A glutamate on one strand of the target, a bacterial DUF2283 domain-containing protein, marks the spot where the binding loops of a nanobody converge. The structures and binding effects described here all come from computation rather than measurement.

The target, possibly one domain of a longer protein: MNISYDKQADAMYIRFQEDKVEKTIKIQEGIIIDINSNGNLLGIELLDVSLKMPLESLSHIGFDFPIEKHKTLTSA

The starting nanobody: QVQLQESGGGSVQAGGSLTLSCAASGYSISNYNMGWFRQAPGKENEGVAAIRRSDGKTTYADSVKGRFTISRDNAKDTVYLRMNSLKPEDTAIYYCASGRMYGLKPGSYDYWGQGTQVTVSS

Numbering is sequential along each chain and follows no antibody convention. The glutamate is target Glu45, and near it lie another acid, Asp34, and the aromatic Tyr13. Each step makes replacements in the binder and is compared with the parent sequence, the best design up to that point.

If Arg52→Ile is made in CDR2, the binder is predicted to bind worse. The arginine lies against target Leu47 and forms a salt bridge with target Asp48. Isoleucine keeps the nonpolar contact but has no charge to offer the acid, which may explain the decline. The parent sequence stands.

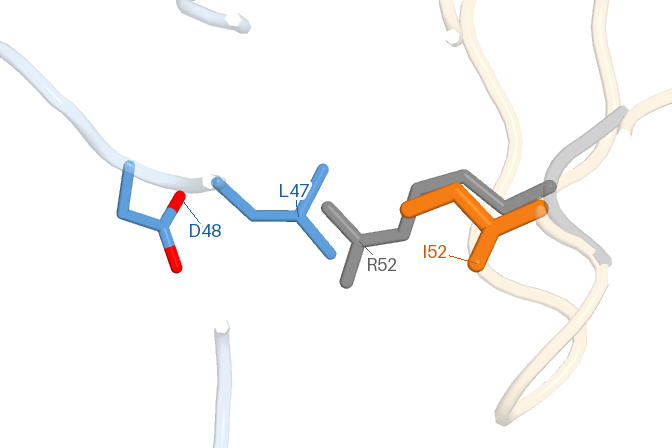
Arg52→Ile beside target Leu47 and Asp48, with the old side chain in gray, the new one in orange and target residues in blue. Dashes in these pictures mark polar contacts in a single prediction; the text follows the consensus of the predictions, so the two can differ.

The computed effect of Thr59→Val in CDR2 with Arg100→Lys in CDR3 is neutral. Valine gains a contact with target Ala9. Lysine stays against target Tyr13, Val21 and Asp34, but gives up arginine's salt bridge to Glu18 and trades backbone hydrogen bonds with Gln17 and Leu42 for one with Asp19. Gains and losses may cancel, and neither replacement is kept.

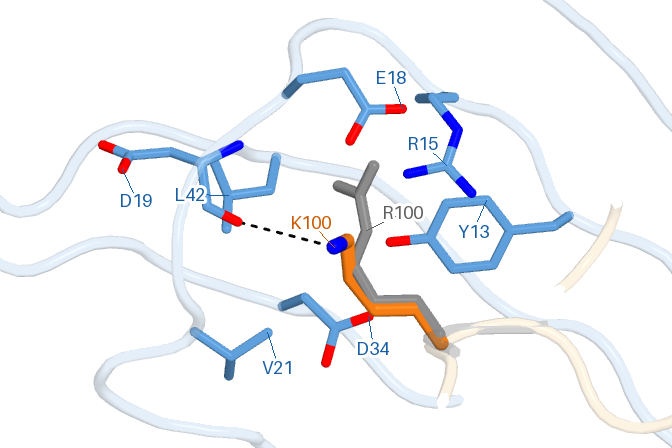
Arg100→Lys among target Tyr13, Arg15, Glu18, Asp19, Val21 and Asp34.

Arg53→Glu in CDR2 is likely a large setback for binding. The arginine forms salt bridges with target Asp34 and Glu45, and with glutamate in its place the binder can no longer be positioned reliably. Repulsion is the natural inference, since an acid now stands where a cation served neighboring carboxylates. Arg53 stays.

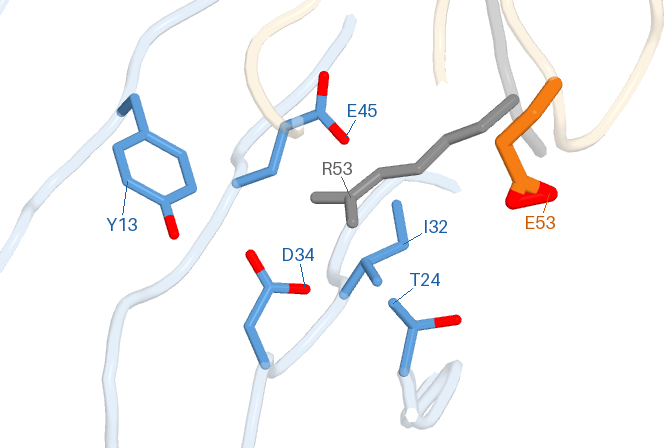
Arg53→Glu with target Asp34, Glu45 and their neighbors.

The expectation is that Gly103→Asp in CDR3 leaves binding essentially unchanged. Glycine only grazes target Asp6 and Ala9. Aspartate rests against Asp6, bringing like charges together, while binder Lys105 gains a salt bridge to that same residue. The two effects may offset each other, and the glycine is retained.

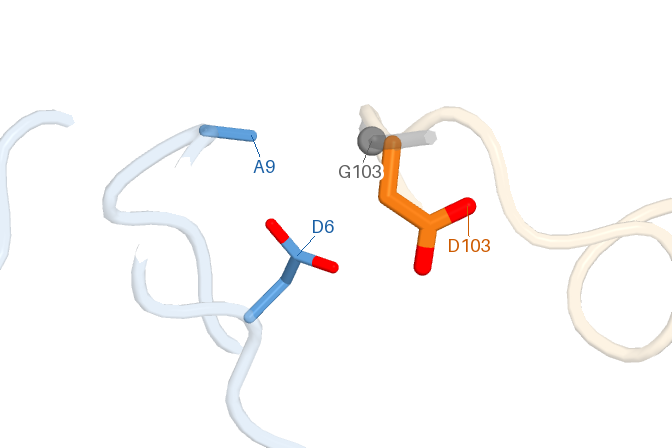
Gly103→Asp beside target Asp6 and Ala9.

Tyr27→Phe in CDR1 with Asp110→Gly in CDR3 weakens predicted binding. Phenylalanine does not maintain the tyrosine's contact with target Lys20. Glycine cannot replace the aspartate's salt bridge to target Arg15, and binder Arg100 also loses its pairing with target Glu18. Either replacement could be responsible, and both are dropped.

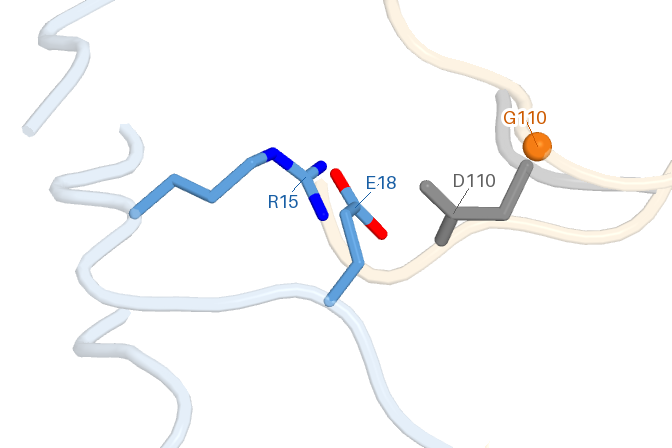
Asp110→Gly near target Arg15 and Glu18.

If Thr59→Ser in CDR2 and Met101→Leu in CDR3 are made, the binder is expected to bind better. Neither threonine nor serine holds a lasting contact with the target. Methionine lies across target Ser4, Tyr5, Asp6 and Tyr13, whereas leucine settles against Ser4, Ala11, Met12 and Tyr13. Its branched, less flexible side chain may suit this strand surface, even though binder Tyr102 loses touch with target Leu47. The step does not separate the replacements, and both enter the parent sequence.

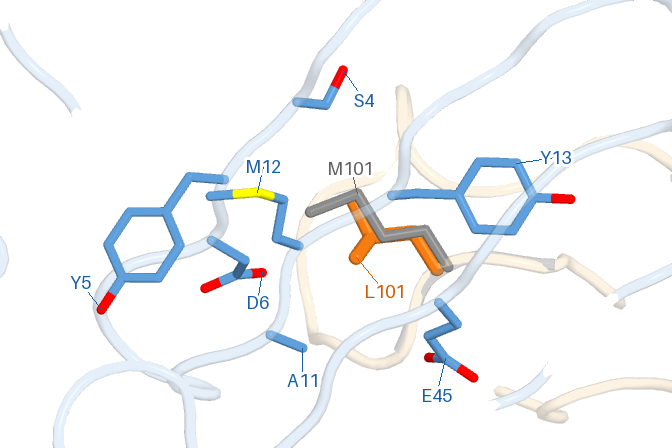
Met101→Leu against target Ser4, Tyr5, Asp6, Ala11, Met12 and Tyr13.

The predicted effect of Leu104→Arg in CDR3 is favorable. In this parent sequence the leucine merely brushes target Asp6, and arginine brushes Asp6 and Gln8. Such light contacts do not explain the gain, although a cation is chemically reasonable near an aspartate. Arg104 is carried forward.

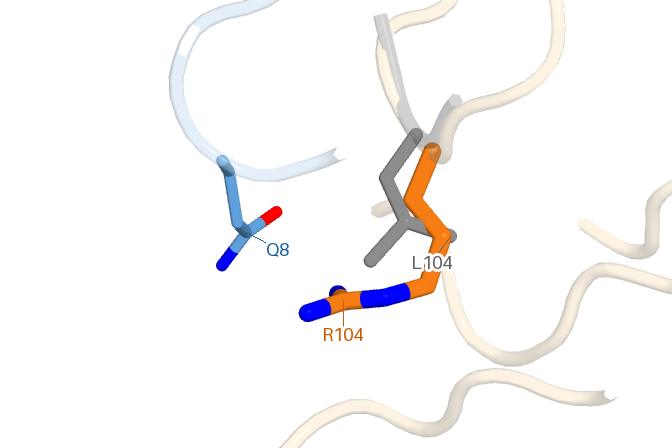
Leu104→Arg beside target Gln8.

Tyr27→Asp in CDR1 is likely a severe setback. An acid might seem a natural partner for target Lys20, but the aspartate hardly reaches it or Val21. Binder Val2 and Gly26 also lose hold of Lys20, and binder Asn31 loses a hydrogen bond to the backbone of target Glu22. The tyrosine appears to support this whole edge of the interface, and it stays.

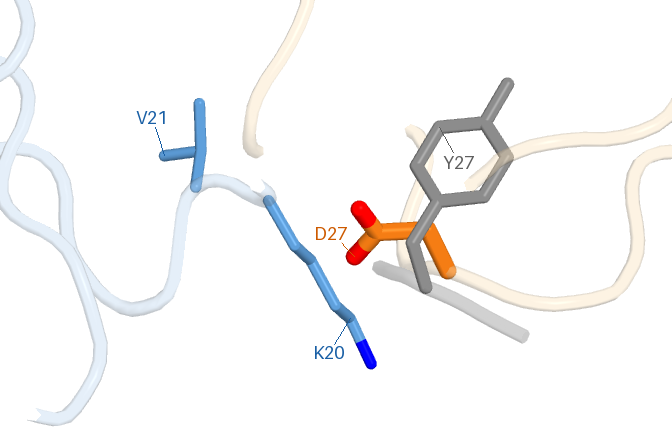
Tyr27→Asp near target Lys20 and Val21.

The prediction is that Arg53→Pro in CDR2 with Arg100→Gln in CDR3 weakens binding greatly. No dependable arrangement of the complex emerges. The pair removes the cations facing target Asp34, Glu45 and Glu18, and proline may also distort its loop. The share of each replacement is unknown, and neither is adopted.

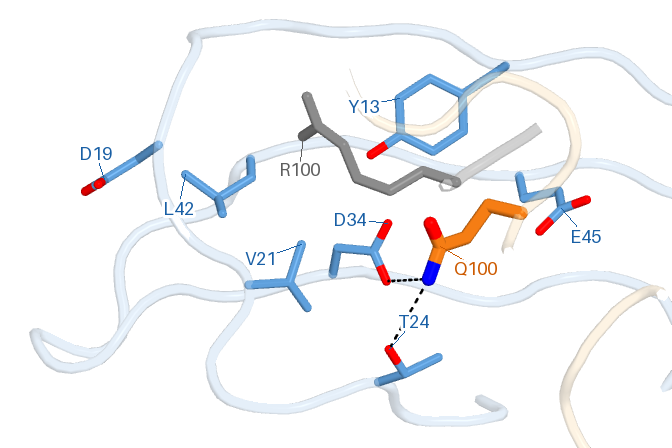
Arg100→Gln among target Tyr13, Asp19, Val21, Asp34 and Glu45.

Asn31→Leu in CDR1 with Arg53→Phe in CDR2 sharply weakens predicted binding. Again the binder's placement is uncertain. The asparagine donates or accepts hydrogen bonds at target Thr24 and the backbone of Glu22, while the arginine pairs with target Asp34 and Glu45. Nonpolar side chains can fill neither role, so the parent sequence is unchanged.

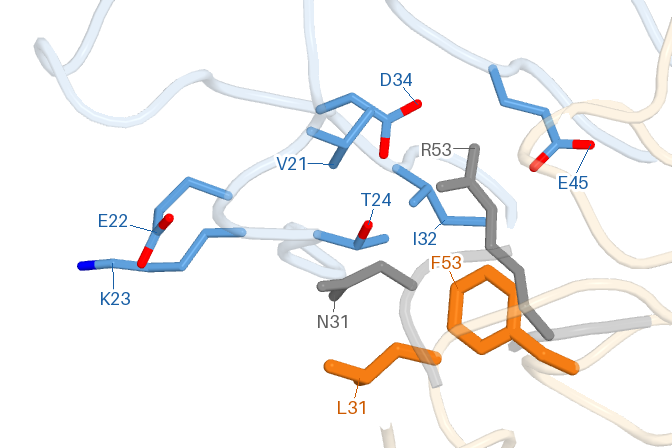
Arg53→Phe and Asn31→Leu with target Val21, Glu22, Thr24, Asp34 and Glu45.

If Arg100→Lys, Lys105→Asn and Ser108→Gly are made together in CDR3, the binder is predicted to bind better. Lys100 keeps the salt bridge to target Glu18 and lies against Tyr13 and Val21, but lacks arginine's hydrogen bonds and its contact with Asp34. Asn105 touches target Asp6 more lightly than lysine does, and position 108 has no stable contact before or after. The contacts do not account for the gain. Lys100 also appeared in an earlier neutral pair, so it cannot be singled out. All three replacements join the parent sequence.

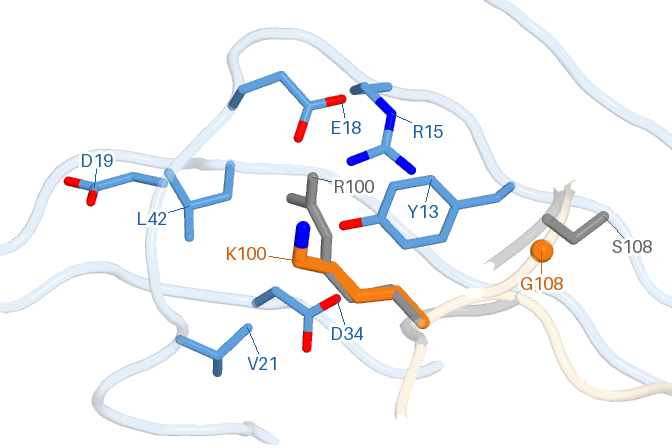
Arg100→Lys and Ser108→Gly, shown with target Tyr13, Arg15, Glu18, Val21 and Asp34.

The computed effect of Arg53→Gly in CDR2, with Gly103→Glu and Asp110→Met in CDR3, is strongly detrimental. The complex cannot be modelled with confidence. The side chains that pair with target Asp34, Glu45 and Arg15 are gone, and an acid is added near target Asp6. Losing Arg53 may be enough, although this step cannot show it. None is kept.

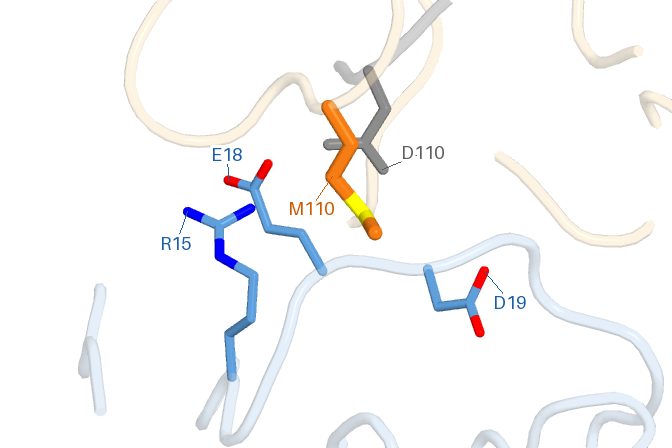
Asp110→Met near target Arg15, Glu18 and Asp19.

Asn31→Asp in CDR1 with Leu101→Val in CDR3 is likely a major setback. Aspartate retains the hydrogen bond to target Thr24 but loses the one to the backbone of Glu22, perhaps because it lacks a side-chain donor. The shorter valine reaches only target Tyr13, leaving Ser4, Ala11 and Met12. New interactions from binder Arg52 to target Asp48 and binder Lys100 to the target Asp19 backbone do not appear to compensate, and the pair is discarded.

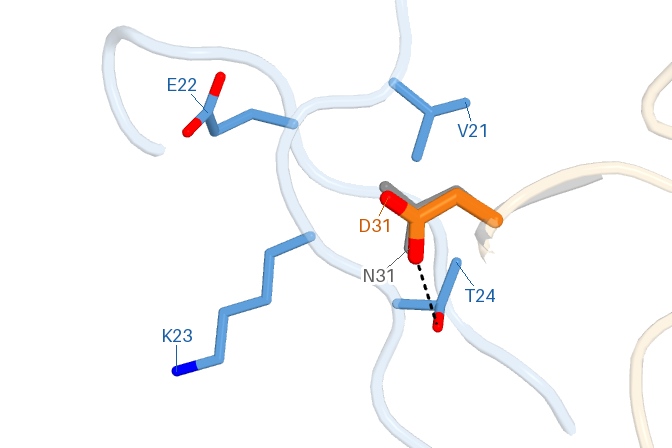
Asn31→Asp beside target Val21, Glu22, Lys23 and Thr24.

The expectation is that Arg104→Tyr in CDR3 weakens binding. In the current parent sequence, arginine forms a hydrogen bond with target Gln8. Tyrosine rests against Gln8 instead, and the backbone at binder positions 104 and 105 bonds to target Asp6, while binder Val2 loses contact with target Lys20. Since leucine also ranks below arginine, positive charge may be what suits this position. Arg104 stays.

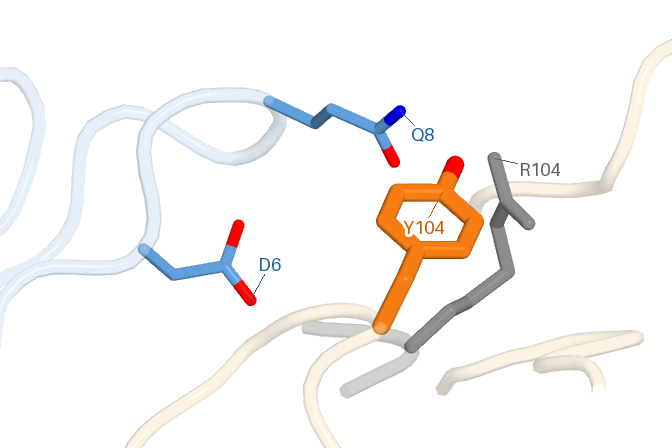
Arg104→Tyr beside target Asp6 and Gln8.

Tyr32→Ala in CDR1 with Leu101→His in CDR3 greatly weakens predicted binding. Alanine loses the tyrosine's contact with target Val21 and the hydrogen bond to its backbone, and binder Val2, Gly26 and Tyr27 all release target Lys20. Histidine touches the same residues as leucine, but is more polar. Despite some new contacts elsewhere, the loosened CDR1 seems the likelier cause, though it is not isolated. Both replacements are dropped.

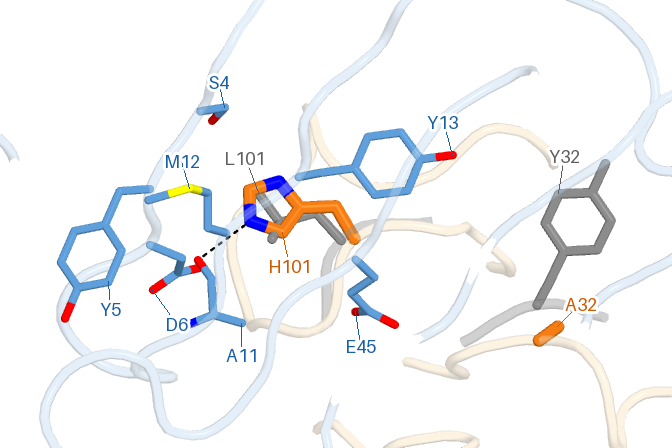
Leu101→His and Tyr32→Ala, shown with target Ser4, Ala11, Met12 and Tyr13.

If Tyr27→Trp and Asn33→Leu in CDR1 and Asp110→Ser in CDR3 are made, the binder is expected to bind far worse. Its position on the target becomes unreliable. Leucine cannot reproduce asparagine's hydrogen bond to target Glu45, serine has no charge for target Arg15, and tryptophan adds bulk beside target Lys20. Any of these could contribute, and the parent sequence stands.

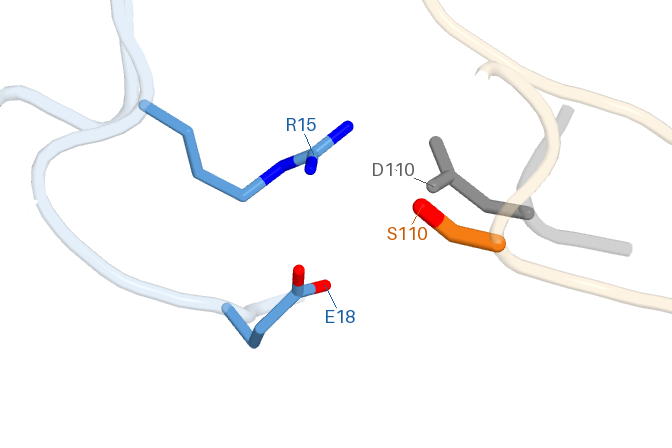
Asp110→Ser near target Arg15 and Glu18.

The predicted effect of Asn31→His in CDR1, Ser54→Tyr in CDR2 and Tyr102→Phe in CDR3 is strongly detrimental. Histidine preserves the hydrogen bonds to target Glu22 and Thr24. Tyr54 lies against target Ile32, which serine only skims, and Phe102 keeps the contact with target Ala9 and the backbone bond to Glu45. Binder Lys100 loses its salt bridge to target Glu18, but the contacts otherwise say little about so large a decline. None is adopted.

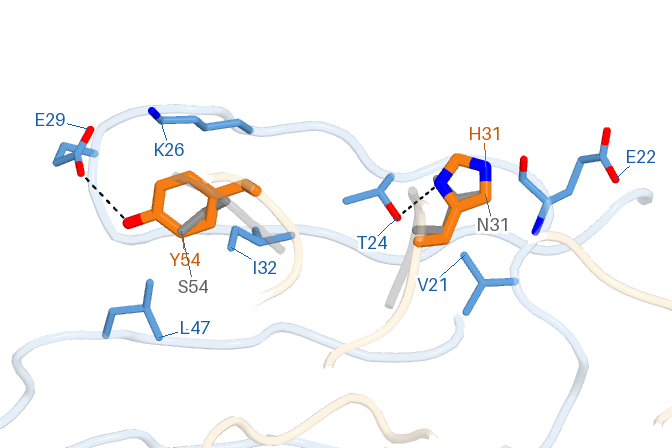
Asn31→His and Ser54→Tyr with target Val21, Glu22, Thr24, Lys26, Ile32 and Leu47.

The best design carries Thr59→Ser, Arg100→Lys, Met101→Leu, Leu104→Arg, Lys105→Asn and Ser108→Gly. It is predicted to bind far better than the starting nanobody, and its interface is modelled with confidence.

Its sequence: QVQLQESGGGSVQAGGSLTLSCAASGYSISNYNMGWFRQAPGKENEGVAAIRRSDGKTSYADSVKGRFTISRDNAKDTVYLRMNSLKPEDTAIYYCASGKLYGRNPGGYDYWGQGTQVTVSS

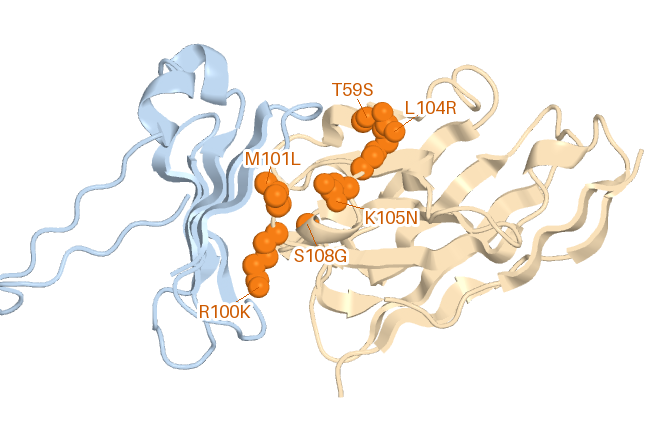
The final complex, with the target in pale blue, the binder in pale orange and side chains that differ from the start as orange spheres.

The predictions favor a binder that answers this target's acids with cations. Arg53, facing target Asp34 and Glu45, is the clearest case: every variant lacking it fares far worse, although only the glutamate replacement is tested alone. Arginine is also preferred at binder position 104, near target Asp6 and Gln8, and at 52, although its bridge to target Asp48 is absent from the final model. Either lysine or arginine serves at 100, near target Glu18.

Around these charges, the favored design has a medium-sized aliphatic side chain, Leu101, against target Ala11, Met12 and Tyr13, and the aromatic Tyr27 and Tyr32 along target Lys20 and Val21. Binder Asn31 supplies hydrogen bonds to target Glu22 and Thr24, Asn33 and the Tyr102 backbone bond to Glu45, and Asp110 pairs with Arg15. Apart from Tyr27, the evidence for these comes from combined replacements and is less certain. The predictions warn most firmly against an acid at binder position 53 or 27, and more tentatively against shrinking Tyr32 or Leu101 or removing the charge at 110.